Nanobody variants against a bacterial integrase SAM-like N-terminal domain-containing protein

The target is a bacterial integrase SAM-like N-terminal domain-containing protein.

Target sequence: MNNLTDREINEAKKRTKYIYPDNISHEHNDCIKIAYEWLDAQKKNKSQTTKRFMLKHYIQEWSGKYISTSDVEVAATLHPEINGQYPFYNISSRLTEPSVSRLENIGEPEHSNTNRNKHKSEIYKLHE

Starting nanobody, numbered sequentially along the chain: QVQLQESGGGLVQAGGSLRLSCAASGHTHDLFATGWFRQAPGKEREFVGAINLRGDTISYADSVKDRFTISRDNAKNTVYLEMNNLKPEDTAVYYCAAQDEYFGDDYSESLFYYWGQGTQVTVSS

A model of the two together, with the target as the first chain:
């Protein structure tokens, strides 16, 4: 589990190549930490996937928090093994469901919120 | 969270025009595409057209091409559907929908996460 600091996150925002740089949205650095933990759980490939996922929605539904596209982009920039540009990263199309224990040091997921209620474990081929 | 609200529906005679509006509120910074779909009674919902955030990729169903125009006003977080030369077969509930992830301007229906409640358009002979 990587303990990202606010300093590291804020520096990563400056070097992130956002897909829509005129439309950047960050509510809280914890959203970036959540996206990082979801991405970290995925197996990494040599090349970027061509498969279209609803990537931020998978992360939102797993965590129970709103996650922007910009949050995922910064999280990907922070991760040493991830390359590509949203939503096409070098992660396996055989998705790994992250353990909810990854969220323990970031904050509690919202219990019973709408995003968490939409979470479907069946989209994942593997589970931590 | 994003909420979408359609307006501008109503009764119009064949050959007439209407303009529908889709106003977005909430986390609107992440709305990368807005689309229009319609559902006539007893039929499956069908694609009408869609526009991306920049307004530079616009797609229409063949059945409405040259009669319908989609535009957007980002200052108002609103997307419009101008419907001209309306026909009775255009009668339907019209829904706006939004993609809050970037999909490279792929407007497939399954990629739209947020949906409005719909507005009725009725075209009489």

All structures and outcomes here are computed predictions, not measurements.

The first variant combines E101W and Y113T in the nanobody's CDR3. Glu101 lies against the target's Met54 to His57 stretch, hydrogen bonding to the Leu55 and Lys56 backbone and to Tyr86. Tyr113 packs against the target's Met54, His57 and Lys118 and hydrogen bonds to Glu61 and Lys118. The variant is predicted to bind worse than the starting design. It has no reliable modelled pose, and either mutation could be responsible, since both replace well-connected side chains.

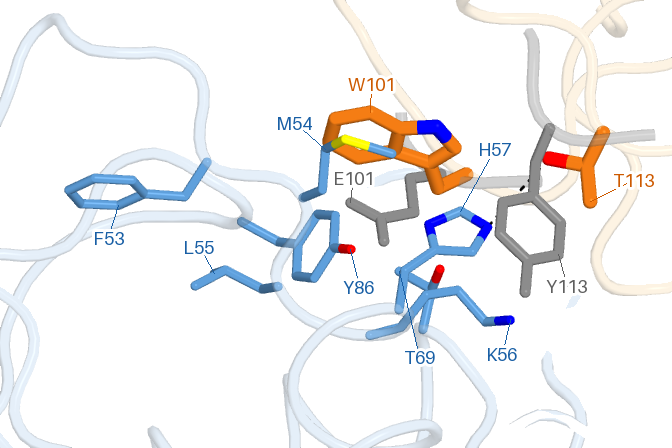
E101W and Y113T near target Met54, Lys56, His57 and Tyr86, with old side chains gray, new ones orange and target residues blue. The close-ups each come from a single predicted structure, whose polar contacts are dashed; the text follows the consensus of the predictions, so the two can differ.

F32I, in CDR1, replaces a ring that rests on the target's Tyr20 and Thr69. Predicted binding is about the same. Ile32 touches only Tyr20, while the binder's Asp30 gives up its salt bridge to target Lys56 and its contact with Ser68, and gains a hydrogen bond to Ser25. A smaller hydrophobic group seems adequate here, but the starting design remains the running best.

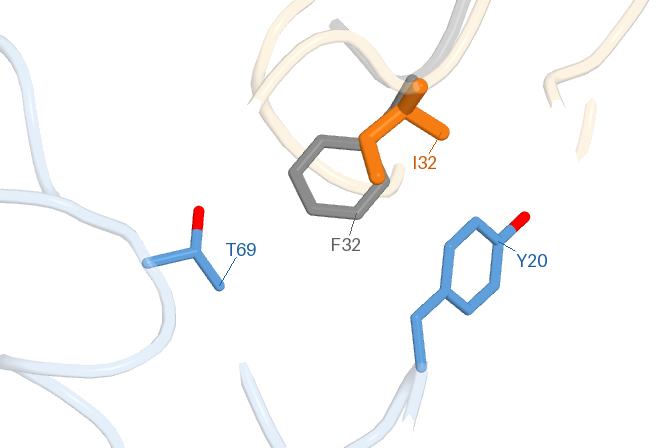
F32I beside target Tyr20 and Thr69.

D30Y and D100H together replace two acids that form salt bridges with the target's Lys56. Asp30, in CDR1, also contacts target Tyr66 and Ser68, while Asp100, in CDR3, hydrogen bonds to His57. This variant is expected to be a weaker binder, and its placement on the target is uncertain. Lost charge pairing or added bulk could be the cause, and the two mutations cannot be separated.

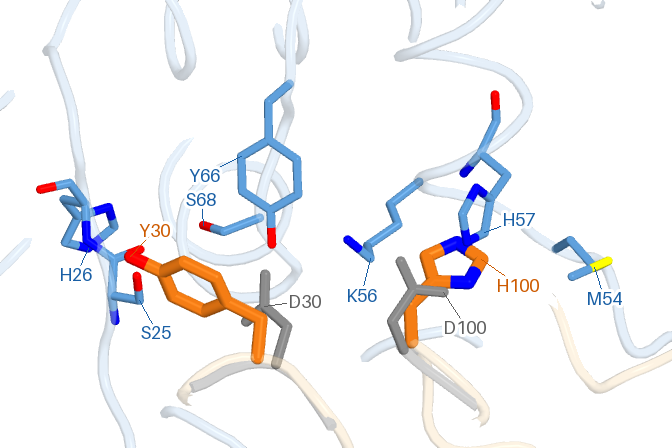
D30Y and D100H laid onto the earlier design's pose, near target Lys56, His57, Tyr66 and Ser68.

Y113A by itself removes the CDR3 ring and hydroxyl that contact the target's Met54, His57, Glu61 and Lys118. It is predicted to bind worse, with no dependable pose. Alanine can neither cover that surface nor make side-chain hydrogen bonds, so Tyr113 probably acts as an anchor.

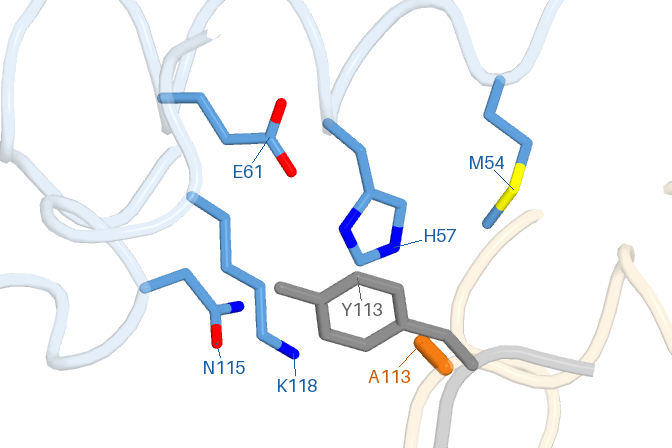
Y113A with target Met54, His57, Glu61 and Lys118.

D100Y changes only the CDR3 aspartate that pairs with the target's Lys56 and hydrogen bonds to His57. A weaker binder is expected, and no convincing complex emerges. A rigid ring may fit poorly against these helix residues, or fail to replace the acid's polar contacts.

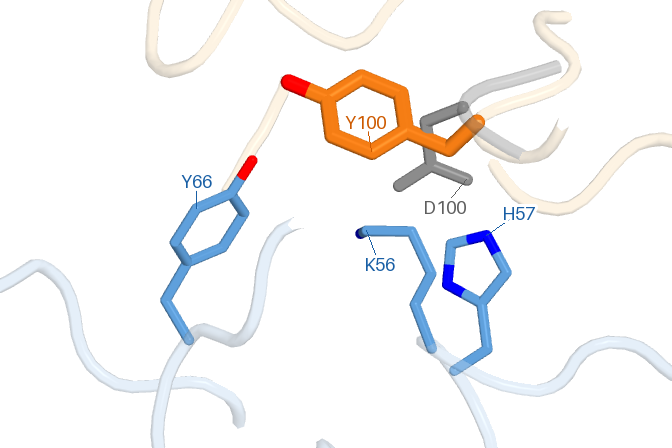
D100Y next to target Lys56, His57 and Tyr66.

S110A removes the hydroxyl from a CDR3 serine that only grazes the target's Met54. The binding prediction is essentially unchanged. Ala110 has no consistent target contact, though the binder's Asp30 gains a hydrogen bond to the backbone of target Thr69. The hydroxyl appears dispensable, and the mutation is not carried forward.

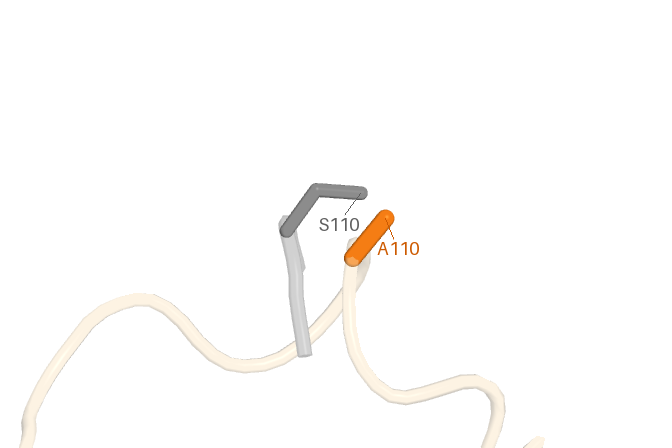
S110A, with no target residue close enough to be drawn.

G104P puts proline in place of a CDR3 glycine at the fringe of the target's Arg52. The variant is expected to bind about as well as the running best. Pro104 is just as peripheral, and the loop apparently tolerates a stiffer backbone without profiting from it. Glycine stays.

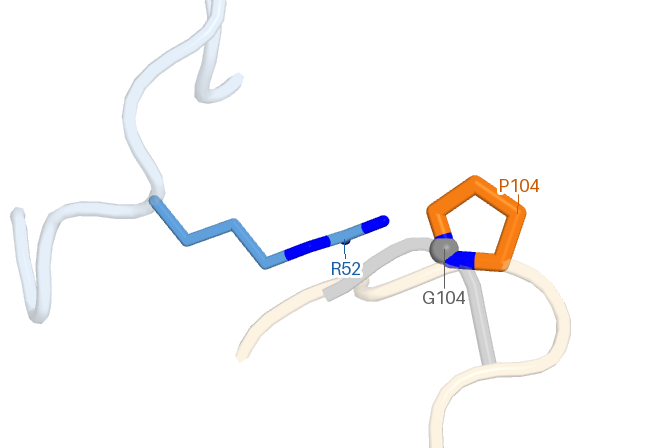
G104P near target Arg52.

D100W places the largest aromatic side chain where the binder's aspartate meets target Lys56 and His57. Binding is predicted to be worse, and the pose is again unresolved. Together with the tyrosine variant, this suggests that large rings do not suit position 100.

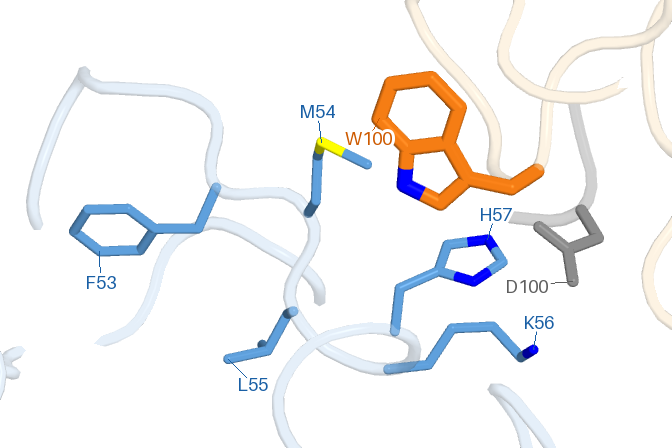
D100W beside target Met54, Leu55, Lys56 and His57.

L53Y, in CDR2, replaces a leucine that packs against the target's Tyr20 and Asn23. Predicted binding holds level. Tyr53 keeps the Asn23 contact and trades Tyr20 for a hydrogen bond to target Asp22, which also gains a salt bridge from the binder's Arg54. The new polar contacts may merely offset the lost packing, and leucine is retained.

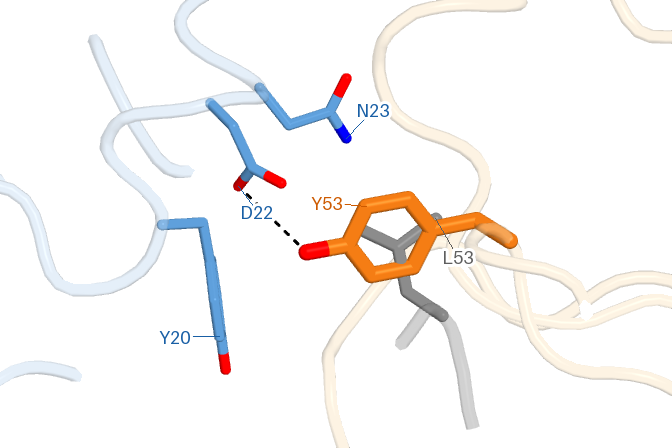
L53Y with target Tyr20, Asp22 and Asn23.

The next variant pairs F32Y with F103N. Phe32 sits on the target's Tyr20 and Thr69, while Phe103, in CDR3, packs against target Met54 and hydrogen bonds to Arg52 through its own backbone. The pair is expected to make a stronger binder and becomes the running best. Tyr32 keeps both contacts, and Asn103 keeps the backbone bond but leaves Met54. The binder's Asp30 loses its Lys56 salt bridge and Ser68 contact. These changes do not explain the gain, and neither mutation can be credited alone.

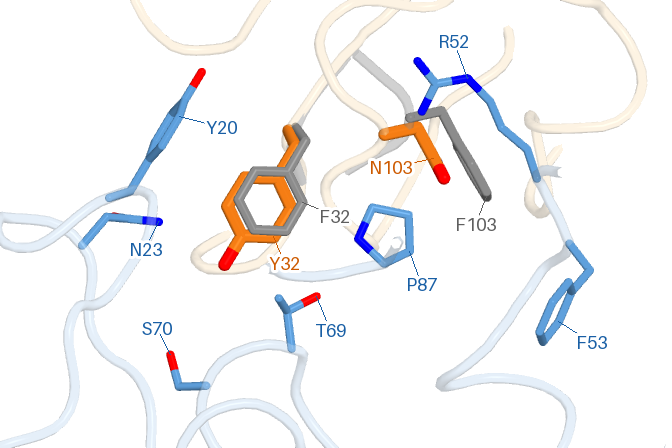
F32Y and F103N near target Tyr20, Asn23, Arg52 and Thr69.

N103L then replaces the new asparagine, whose contact is the backbone hydrogen bond to target Arg52. This variant is predicted to bind better and takes over as the running best. Leu103 preserves the bond and also packs against Arg52. Arginine has a hydrocarbon stretch below its charged tip, which plausibly suits leucine better than a small amide.

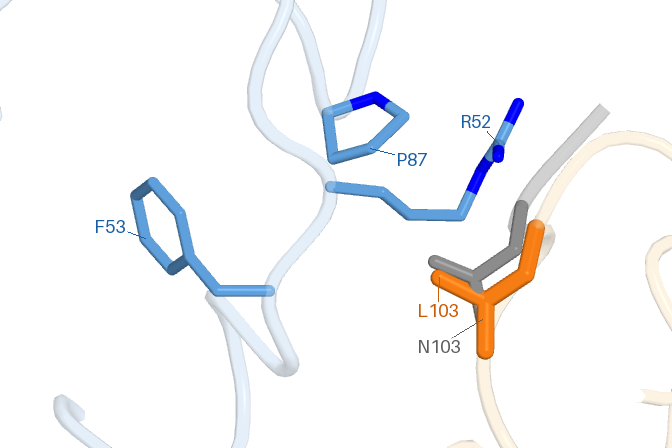
N103L with target Arg52, Phe53 and Pro87.

L53W enlarges the CDR2 residue lying against the target's Tyr20 and Asn23. The result is expected to be a weaker binder. Trp53 touches the same residues, but the binder's His29 and Asp100 lose backbone hydrogen bonds to target Asn23 and Lys56, respectively, and its Tyr32 leaves Thr69. Tyrosine was tolerated here earlier, so the broader double ring may be what nudges the other loops out of position.

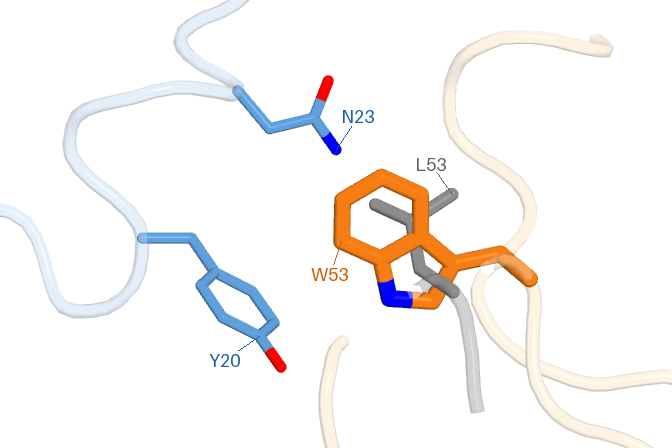
L53W against target Tyr20 and Asn23.

L103I and S110V introduce two beta-branched residues into CDR3. Leu103 packs against and hydrogen bonds to target Arg52, whereas Ser110 only brushes Met54. The combination is predicted to bind worse. Ile103 loses both interactions and just skims target Arg52 and Pro87, while Val110 stays marginal. Branching close to the backbone may disturb the loop at 103, although the valine could also contribute.

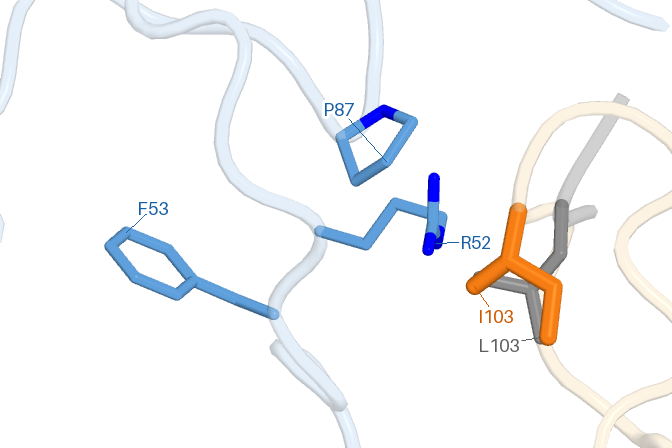
L103I near target Arg52, Phe53 and Pro87.

Y102L and S110R also alter CDR3, where Tyr102 packs against the target's Ile19 and Tyr20 and Ser110 remains at the edge of Met54. A weaker binder is expected. Leu102 keeps the old contacts, adds target Thr69 and Tyr86, and makes a backbone hydrogen bond to Thr69, while Arg110 hardly engages Met54. The contacts do not account for the decline. The lost ring could matter, as could a new positive charge near a basic part of the target.

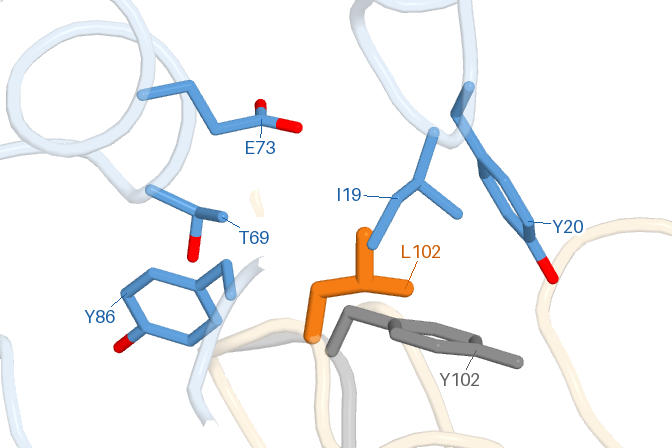
Y102L among target Ile19, Tyr20, Thr69 and Tyr86.

D100Q swaps the aspartate that bridges to target Lys56 and hydrogen bonds to His57 for a longer, neutral amide. It is predicted to bind far better and becomes the running best. Gln100 keeps only a hydrogen bond to Lys56, but new hydrogen bonds appear elsewhere: binder Tyr32 to the target's Asn23 backbone, binder Arg54 to target Tyr20, and binder Tyr114 to target Gln60. The binder's Asp30 loses its bond to Ser25 and its packing on Tyr66, and Tyr32 leaves Thr69. Glutamine's flexible reach may hold Lys56 while letting the whole nanobody settle more favorably. The salt bridge is evidently not required in the model.

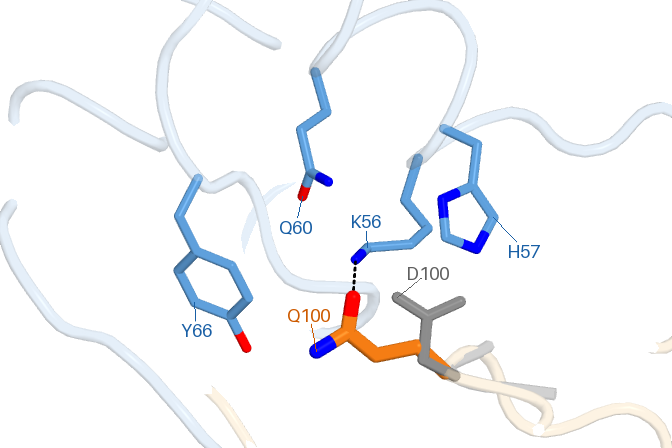
D100Q with target Lys56, His57, Gln60 and Tyr66.

Q100N shortens the amide that hydrogen bonds to target Lys56, and S110G accompanies it, removing the side chain that grazes Met54. This variant is expected to be a far weaker binder. Asn100 bonds to target His57 instead, and Gly110 remains peripheral. The binder's Tyr32 loses its bond to the Asn23 backbone, and its Arg54 loses both target Tyr20 and a salt bridge to Asp22. Some earlier contacts return, including Tyr32 with target Thr69. This fits the idea that length matters at 100, though a loop loosened by glycine cannot be ruled out.

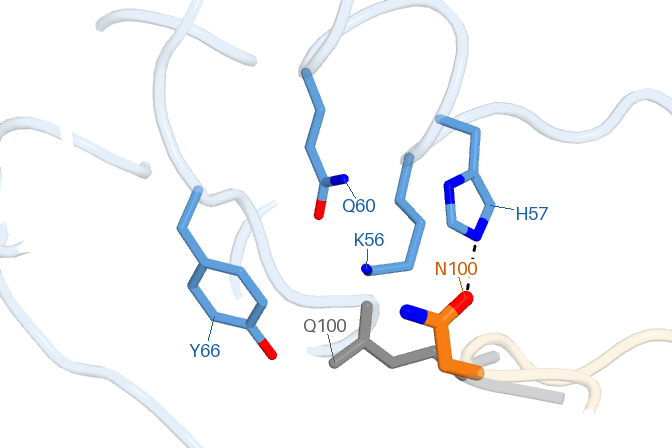
Q100N with target Lys56, His57, Gln60 and Tyr66.

H27V, in CDR1, replaces a histidine that hydrogen bonds to the target's Glu27 and packs against Tyr66. It is predicted to bind worse. Val27 keeps the packing but cannot make the bond, and the binder's Tyr114 loses its bond to target Gln60. The binder's Leu103 and Asp106 regain contacts with target Arg52, apparently without compensating. A polar partner for the target's Glu27 seems worth keeping.

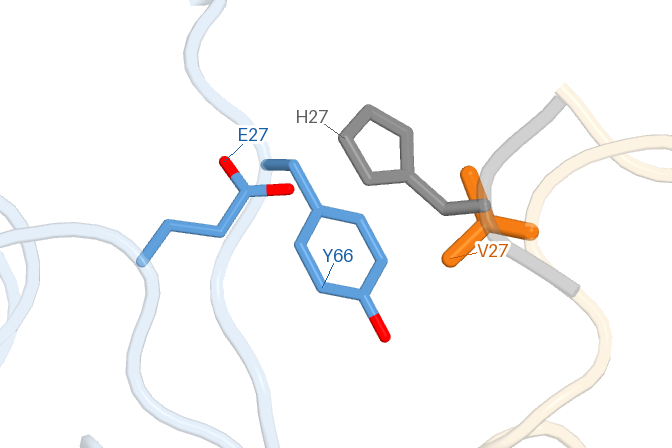
H27V between target Glu27 and Tyr66.

The best design overall carries F32Y, D100Q and F103L, the last reached by way of asparagine. It has a confidently modelled interface and is predicted to bind far better than the starting nanobody.

Its sequence: QVQLQESGGGLVQAGGSLRLSCAASGHTHDLYATGWFRQAPGKEREFVGAINLRGDTISYADSVKDRFTISRDNAKNTVYLEMNNLKPEDTAVYYCAAQQEYLGDDYSESLFYYWGQGTQVTVSS

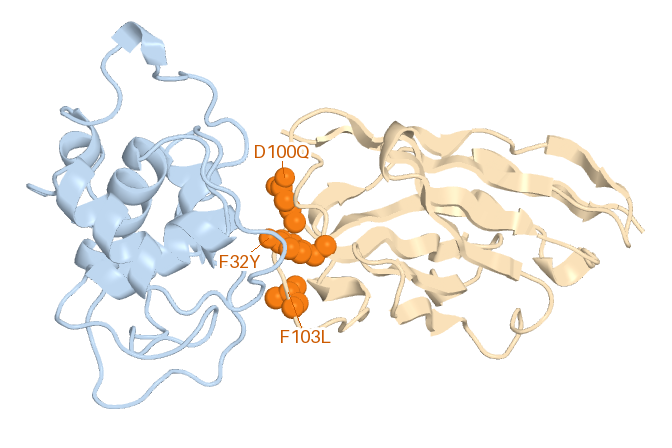
The final complex, with the target pale blue, the binder pale orange and side chains that differ from the start as orange spheres.

The predictions favor a binder whose CDR3 grips the target from Met54 to Glu61. Glutamine is preferred at binder position 100, where it reaches target Lys56, and Tyr113 should stay to cover target Met54 and His57 and bond to Glu61. Binder Tyr114 adds a bond to target Gln60. Binder Glu101, which bonds to target Tyr86, is also worth keeping, though it was never changed alone. Leucine is favored at 103, although in the final model it is the binder's Leu111 that packs against target Arg52.

Along the target's loop from Ile19 to Glu27, the favored design combines packing from binder Tyr32, Leu53 and Tyr102 with polar contacts from binder His27, His29, Tyr32 and Arg54. The predictions argue against large rings at 100, tryptophan at 53, alanine at 113 and valine at 27. Asparagine at 100, isoleucine at 103 and leucine at 102 are suspect, but each came with a mutation at 110. Alanine at 110 and proline at 104 offer no predicted gain, and extra contacts or salt bridges do not by themselves signal better predicted binding.